Designing a minibinder against a Halomonas CAP domain protein

A methionine near the end of a target helix offered its flexible, nonpolar side chain to several binder residues at once. It belonged to a CAP domain-containing protein from Halomonas, and the binder was a helical minibinder of 81 residues. All structures and binding effects here are model predictions, and experiments might show otherwise.

Target sequence: MLEATADMHASDMANNDYVSHTDANGAGIEQRANQHGYTWQAVGENIAAGHTSVAAVVNGWLESPGHCRNMMNGTFTEMGMAKASNADSRYTTFWTQMLGNPR

Starting binder: DEELDKFIKRLTRILASPLFREMIEKDLSEEEIDEKMIKIFWELRTIMLDLGVSKKKIAENLKIFLKEVEKLKKIYKKLKQ

Structure prediction before any mutation:
């Protein structure tokens, strides 16, 4: 479920050319997880745009203190990640990593 | 602990080897390699948290893992040529 949630948000960012945890419909991280049927105790999200490889985006998150803190948060036991592309967008690639602990 | 650091760094490198074997045996695309790599990345992160490795050292070892996988991709590309 987390990978599907990540794919939805990456696609929304790519299709609407924005980078934010609030999507084009005003939904936040928790709402999107709920929409995909993820019953959670905790959820988190890392986003990025413009990277051309998985290694590049993940290294970028590791070097960013807030994003790194999310990945190192032991509460999260599950992870899903996705990329979306839009050649007409400002950054071309958009990335979402969803982090979770199921109920 | 210096010995735990050495163990984790060696384990990180060794865990990249099964992926390299699969790369060769199945001729994996870069996308397929990346999908498998990120799953191992998450498992390594979880193991290191469970062992009490500091968050700074977890990040360092995960960066090493990513570099090792990229090196293996380059080696495999050369072997195919």

That methionine, target M72, met binder L49, K55 and I58. On the binder's second helix, F41 lay against target V58, L62 and M71, W42 covered target F76 through M79 and L99, and R45 hydrogen-bonded to the backbone of target M71, N73 and F76. Each step made several substitutions in the running best, initially this design, and was compared with it.

The first step, L49->F/L62->F/E70->N, was predicted to weaken binding greatly. Binder F62 reached target V58, L62 and M71, while binder F41 lost target V58 and L62, suggesting that the two rings competed for one patch. F49 added contact with target G74, and N70 only grazed target A55.

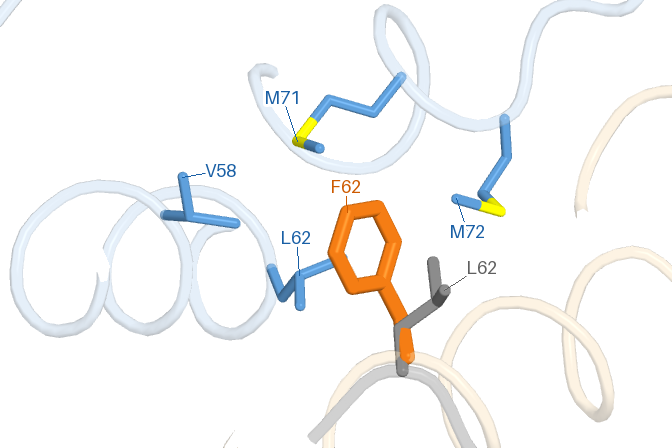
Binder L62->F near target V58, L62, M71 and M72, with the old side chain gray, the new one orange and target residues blue. The close-ups each come from a single predicted structure, whose polar contacts are dashed; the text follows the consensus of the predictions, so the two can differ.

L49->Q/K55->Y/I58->L was computed to be unfavorable. Q49 traded packing on target M72 for a hydrogen bond to its backbone, Y55 extended to target C68 and R69, and L58 stayed on target M72. These richer contacts did not explain the decline.

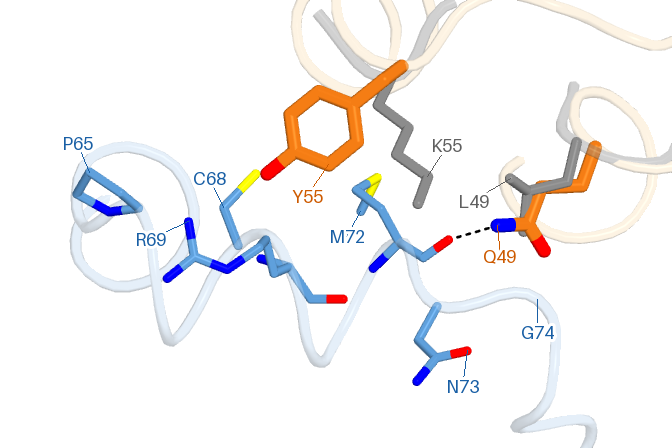
Binder K55->Y and L49->Q beside target C68, R69 and M72.

With M37->L/W42->L/K55->R, the design was predicted to bind far worse. The tryptophan had covered a broad surface and hydrogen-bonded to the backbone of target T77, whereas L42 touched only target M79. That loss was the likeliest cause, since L37 and R55 kept their partners, target V54 and M72.

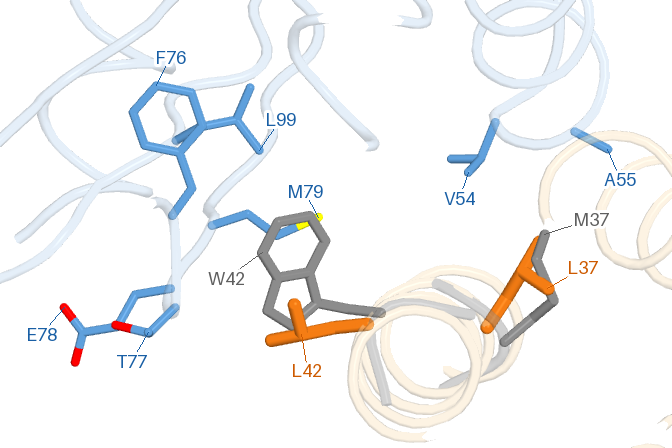
Binder W42->L and M37->L with target V54, F76, T77, M79 and L99.

L62->Y/K63->L/E70->F was far inferior by the score. The model could not place this binder reliably, so no new contacts could be read. The original residues had rested on target L62 and A55, and an aromatic ring at binder position 62 may again have crowded F41.

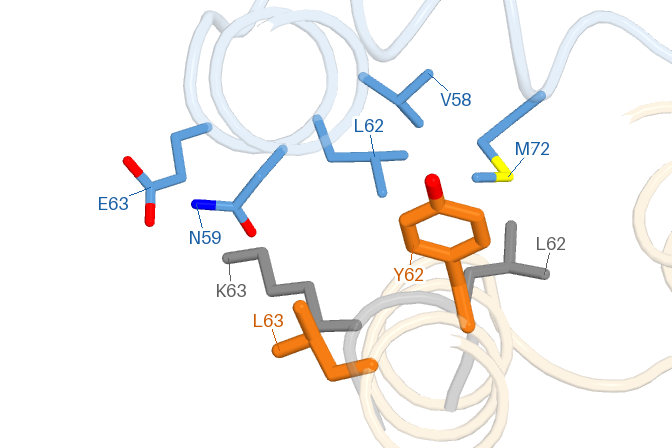
Binder K63->L and L62->Y near target V58, L62 and E63.

F41->V/R45->A/E70->R was predicted to weaken binding severely, and its placement was also uncertain. Valine has much less reach than the phenylalanine that had spanned target V58, L62 and M71, and alanine cannot make arginine's side-chain hydrogen bonds. Either loss could have mattered.

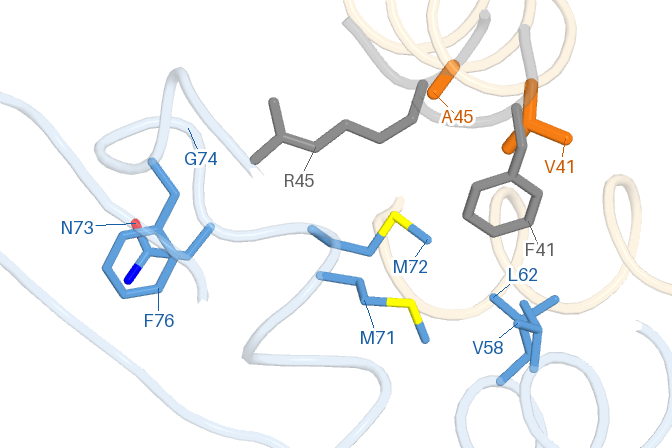
Binder R45->A and F41->V, laid onto the earlier design's pose, near target V58, M71, N73 and F76.

The next step, K63->Y/L66->A/E70->L, was computed to be highly unfavorable. No dependable complex emerged. Binder L66 had rested on target V58 and N59, and shortening it to alanine plausibly left that helix face poorly covered.

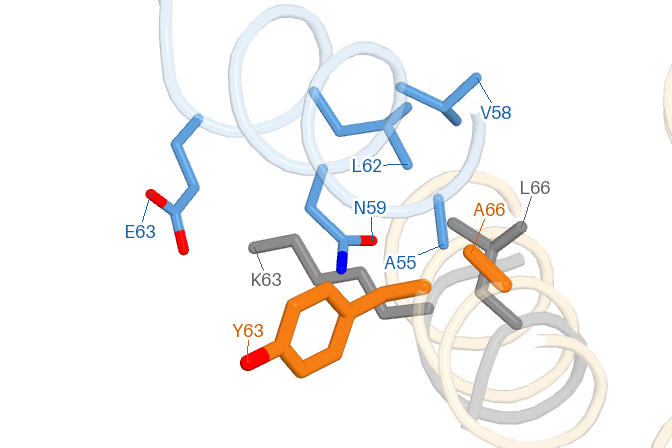
Binder K63->Y and L66->A opposite target V58, N59, L62 and E63.

W42->M/K55->Y/L66->H was predicted to bind much worse, with no trustworthy arrangement on the target. Methionine lacks tryptophan's flat ring and hydrogen-bond donor, while histidine brought polarity to a position that had faced nonpolar target V58.

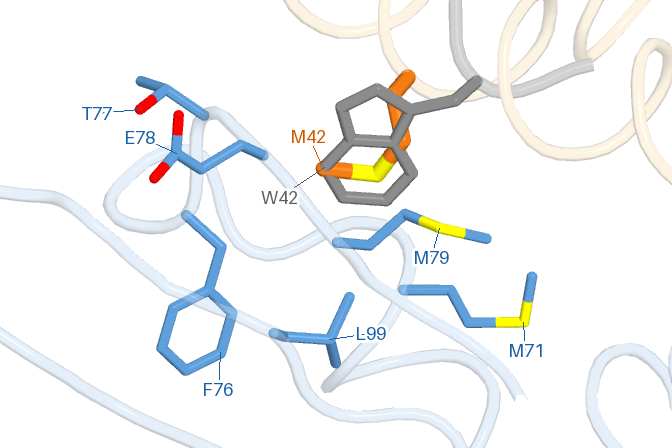
Binder W42->M with target F76, T77, M79 and L99.

F41->W/R45->W/L62->M proved far inferior by the score, and the model settled on no clear binding mode. The larger ring at position 41 may not have fitted beside target M71, and tryptophan at 45 could hardly replace arginine's fan of hydrogen-bond donors.

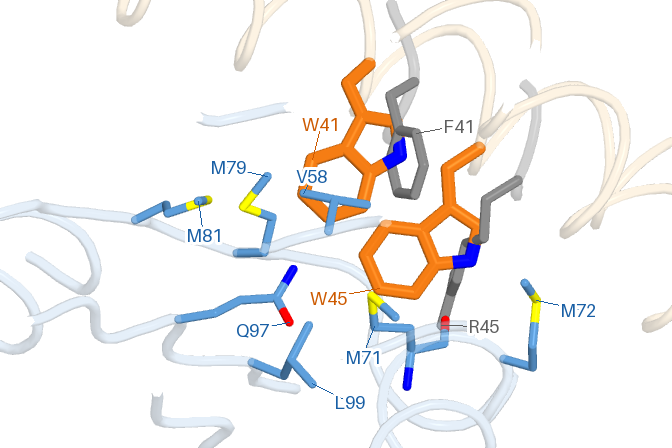
Binder R45->W and F41->W near target V58, M71, M72 and M79.

For R45->Y/K55->I/A59->S, the computed effect was strongly unfavorable and the docking unresolved. Binder A59 had only brushed the target, and K55 had lain on target M72. The likelier problem was losing arginine, whose guanidinium group can serve several backbone carbonyls at once.

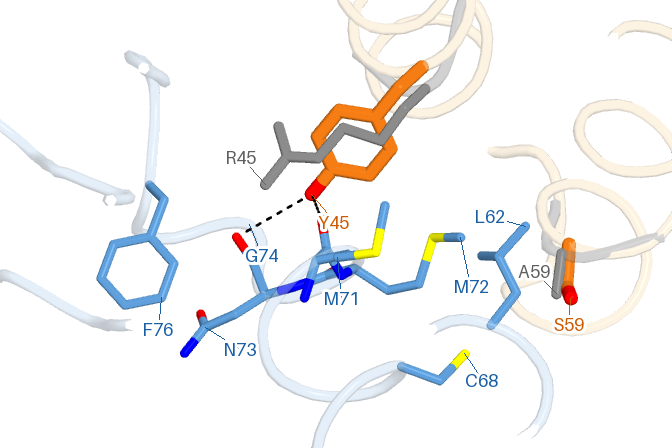
Binder R45->Y and A59->S near target C68, M71, N73 and F76.

E35->R/I38->L/K55->P was predicted to strengthen binding and became the running best. Binder E35 had lacked a steady partner, but R35 formed a salt bridge with target E3. L38 kept target M81 and added V54, as binder M37 drew away from that valine, and P55 retained contact with target M72. The charge pairing and wider nonpolar packing were both plausible contributors, though neither was tested alone.

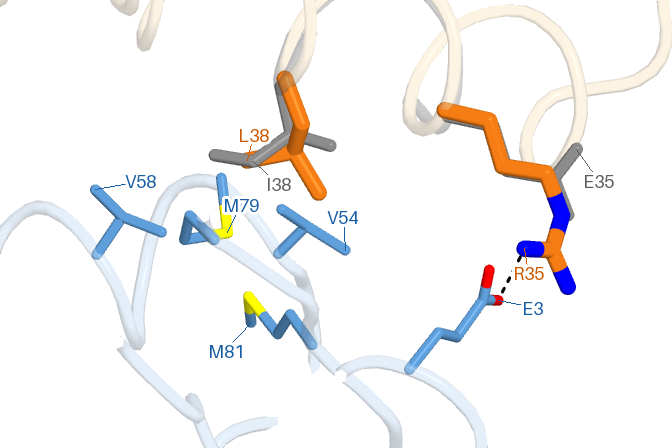
Binder I38->L and E35->R with target E3, V54 and M81.

Made on this new background, M37->F/F41->M/K63->V was predicted to bind worse. M41 held target M71 but gave up V58 and L62, suggesting that a flexible chain covered this patch less well than the ring. F37 found no stable partner, and V63 kept target L62 but lost target E63.

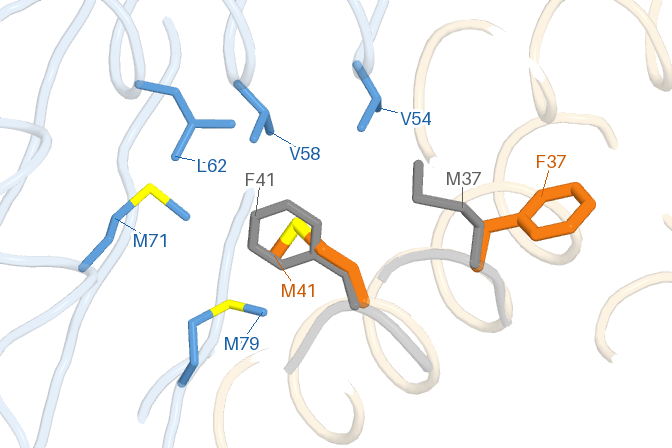
Binder F41->M and M37->F near target V54, V58, L62 and M71.

D34->F/L38->I/L62->T was predicted to weaken binding sharply. F34 added target M81, but returning to isoleucine at 38 gave up that position's contact with target V54. T62 still touched target L62, while binder F41 shifted from that leucine toward target M79. The central packing may have been disturbed.

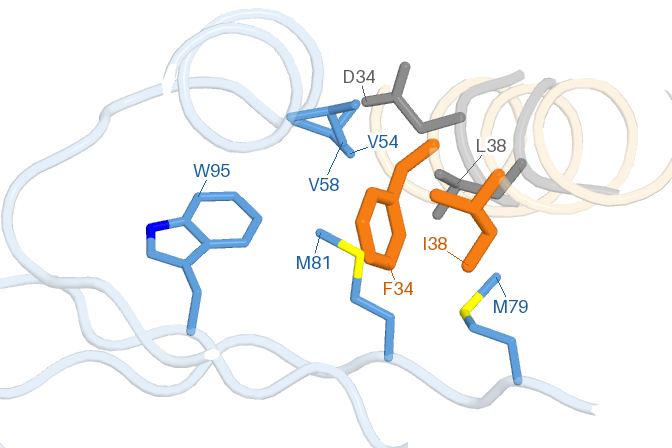
Binder L38->I and D34->F with target V54, M79 and M81.

A16->L/P18->N/I58->T was superior by the score and was carried forward as the running best. Positions 16 and 18, on the binder's first helix, had no lasting target contact before or after. T58 met target M72 as isoleucine had, and binder L62 loosened from target L62. The contacts did not explain the gain, which might have arisen within the binder's own fold.

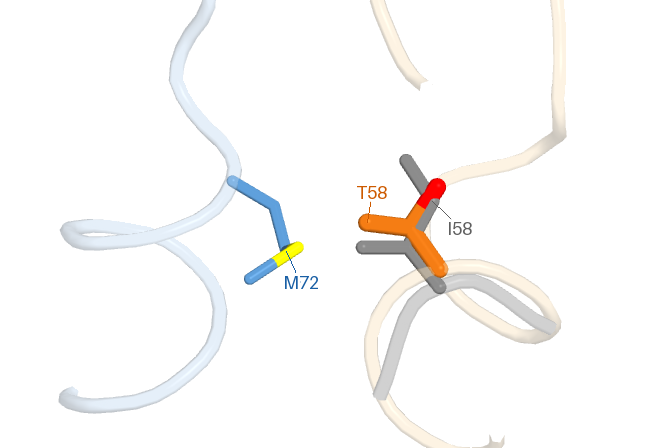
Binder I58->T beside target M72.

R45->Y/L49->Q/L62->M was computed to be very unfavorable, and the binder's position became uncertain. Tyrosine again replaced the arginine that had gripped the backbone of target M71, N73 and F76, while glutamine made a nonpolar neighbor of target M72 polar.

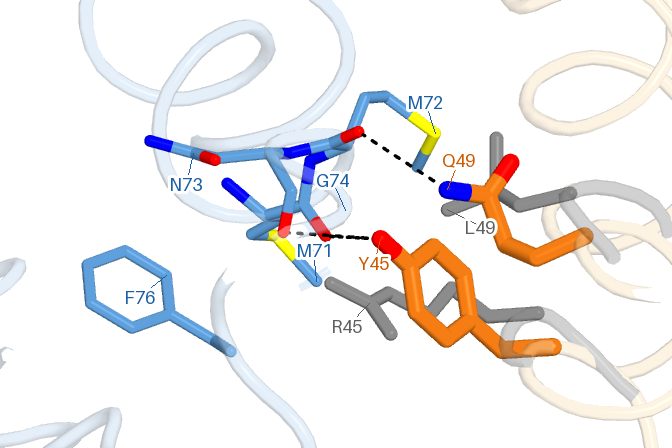
Binder R45->Y and L49->Q near target M71, M72, N73 and F76.

The design carrying D34->W/R35->Y/E70->R was predicted to bind worse. Y35 only skimmed target E3, so the salt bridge was gone, consistent with that charge pair being useful. W34 reached no partner beyond target V54 despite its size, and R70 had little contact with target A55.

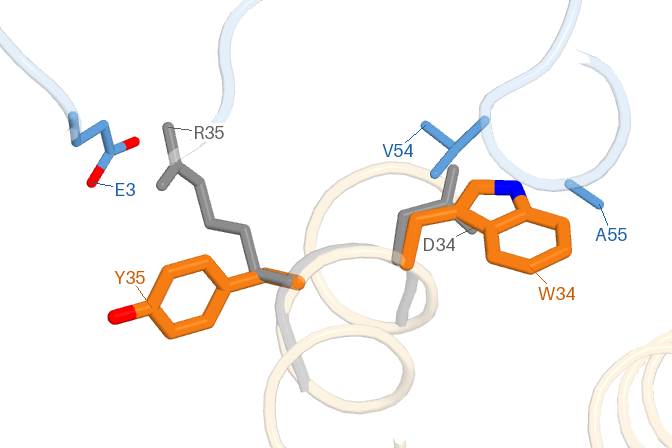
Binder D34->W and R35->Y with target E3, V54 and A55.

D34->P/R45->V/L66->Q was much inferior by the score and yielded no credible complex. Valine could not supply R45's hydrogen bonds, glutamine put a polar group where leucine had met target V58, and proline may have strained the binder's second helix.

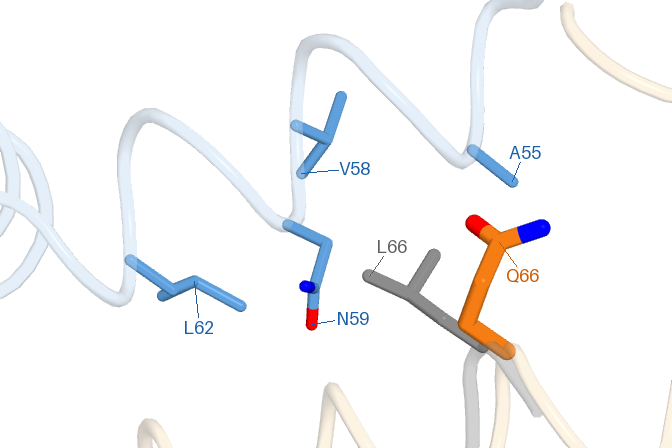
Binder L66->Q, laid onto the earlier design's pose, near target V58 and N59.

D34->Y/W42->Q/K63->L was predicted to weaken binding drastically, leaving the pose in doubt. Glutamine can donate a hydrogen bond, but it probably could not replace the broad ring that had lain across target F76, M79 and L99.

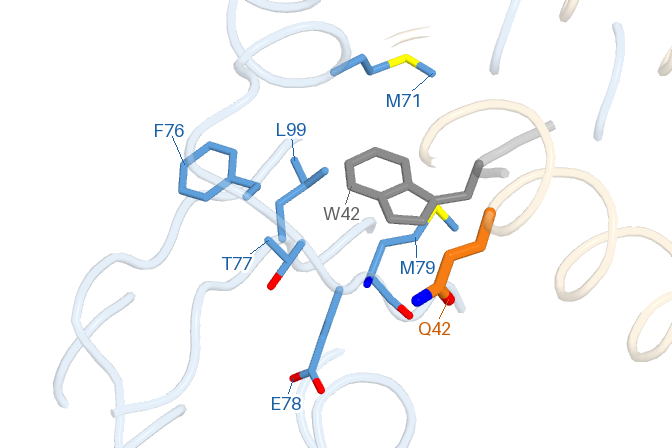
Binder W42->Q with target F76, T77, M79 and L99.

R45->K/K63->R/L66->F was computed to be unfavorable. K45 kept the hydrogen bond to target M71 and touched M72, but lost those to N73 and F76, suggesting that positive charge alone was insufficient. R63 kept the same partners. F66 spread onto target A55 and L62, while binder F41 slipped off that leucine.

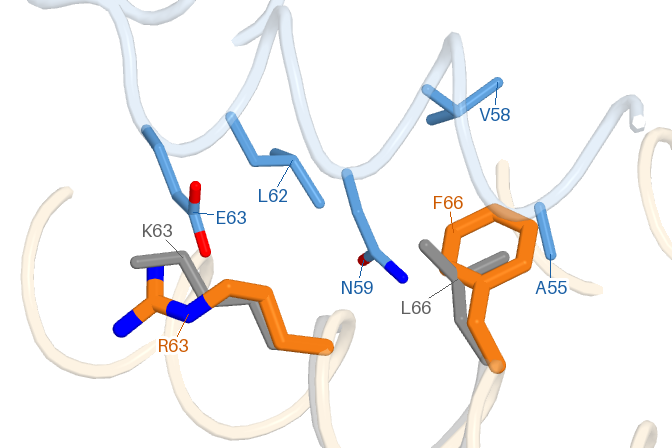
Binder L66->F and K63->R with target A55, V58, N59, L62 and E63.

The overall best design combined E35->R/I38->L/K55->P with A16->L/P18->N/I58->T. It was predicted to bind far better than the start, and its interface was modelled with confidence.

Final binder: DEELDKFIKRLTRILLSNLFREMIEKDLSEEEIDRKMLKIFWELRTIMLDLGVSPKKTAENLKIFLKEVEKLKKIYKKLKQ

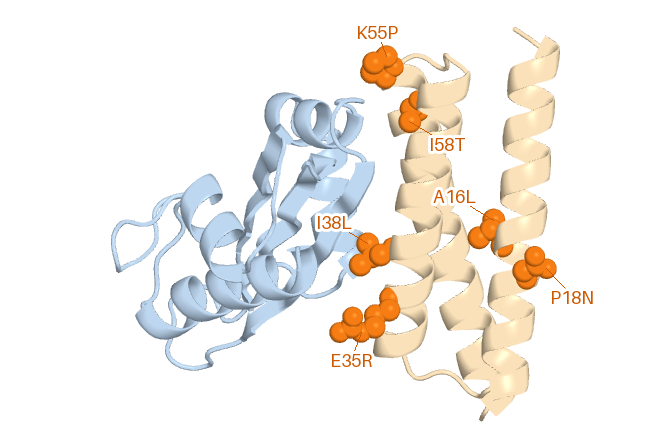
The whole final complex, with the target pale blue, the binder pale orange and side chains that differ from the start as orange spheres.

For this target, the predictions favored an interface built on three residues of the binder's second helix: F41 on the nonpolar patch of target V58, L62 and M71, W42 across the strand surface with a hydrogen bond to target T77, and R45 reaching the backbone of target M71, N73 and F76. Every variant that replaced one of them fared worse, although other substitutions always came along.

Around that core, the predictions favored arginine at binder position 35 opposite target E3, leucine at 38 against target V54 and M81, and leucines at 49, 62 and 66. Compact proline and threonine at 55 and 58 were accommodated beside target M72. They argued against aromatic rings at 62, which may crowd F41, against small or polar side chains at 66, and against adding bulk merely to touch more of the target, since extra contacts at the edges repeatedly came with weaker predicted binding.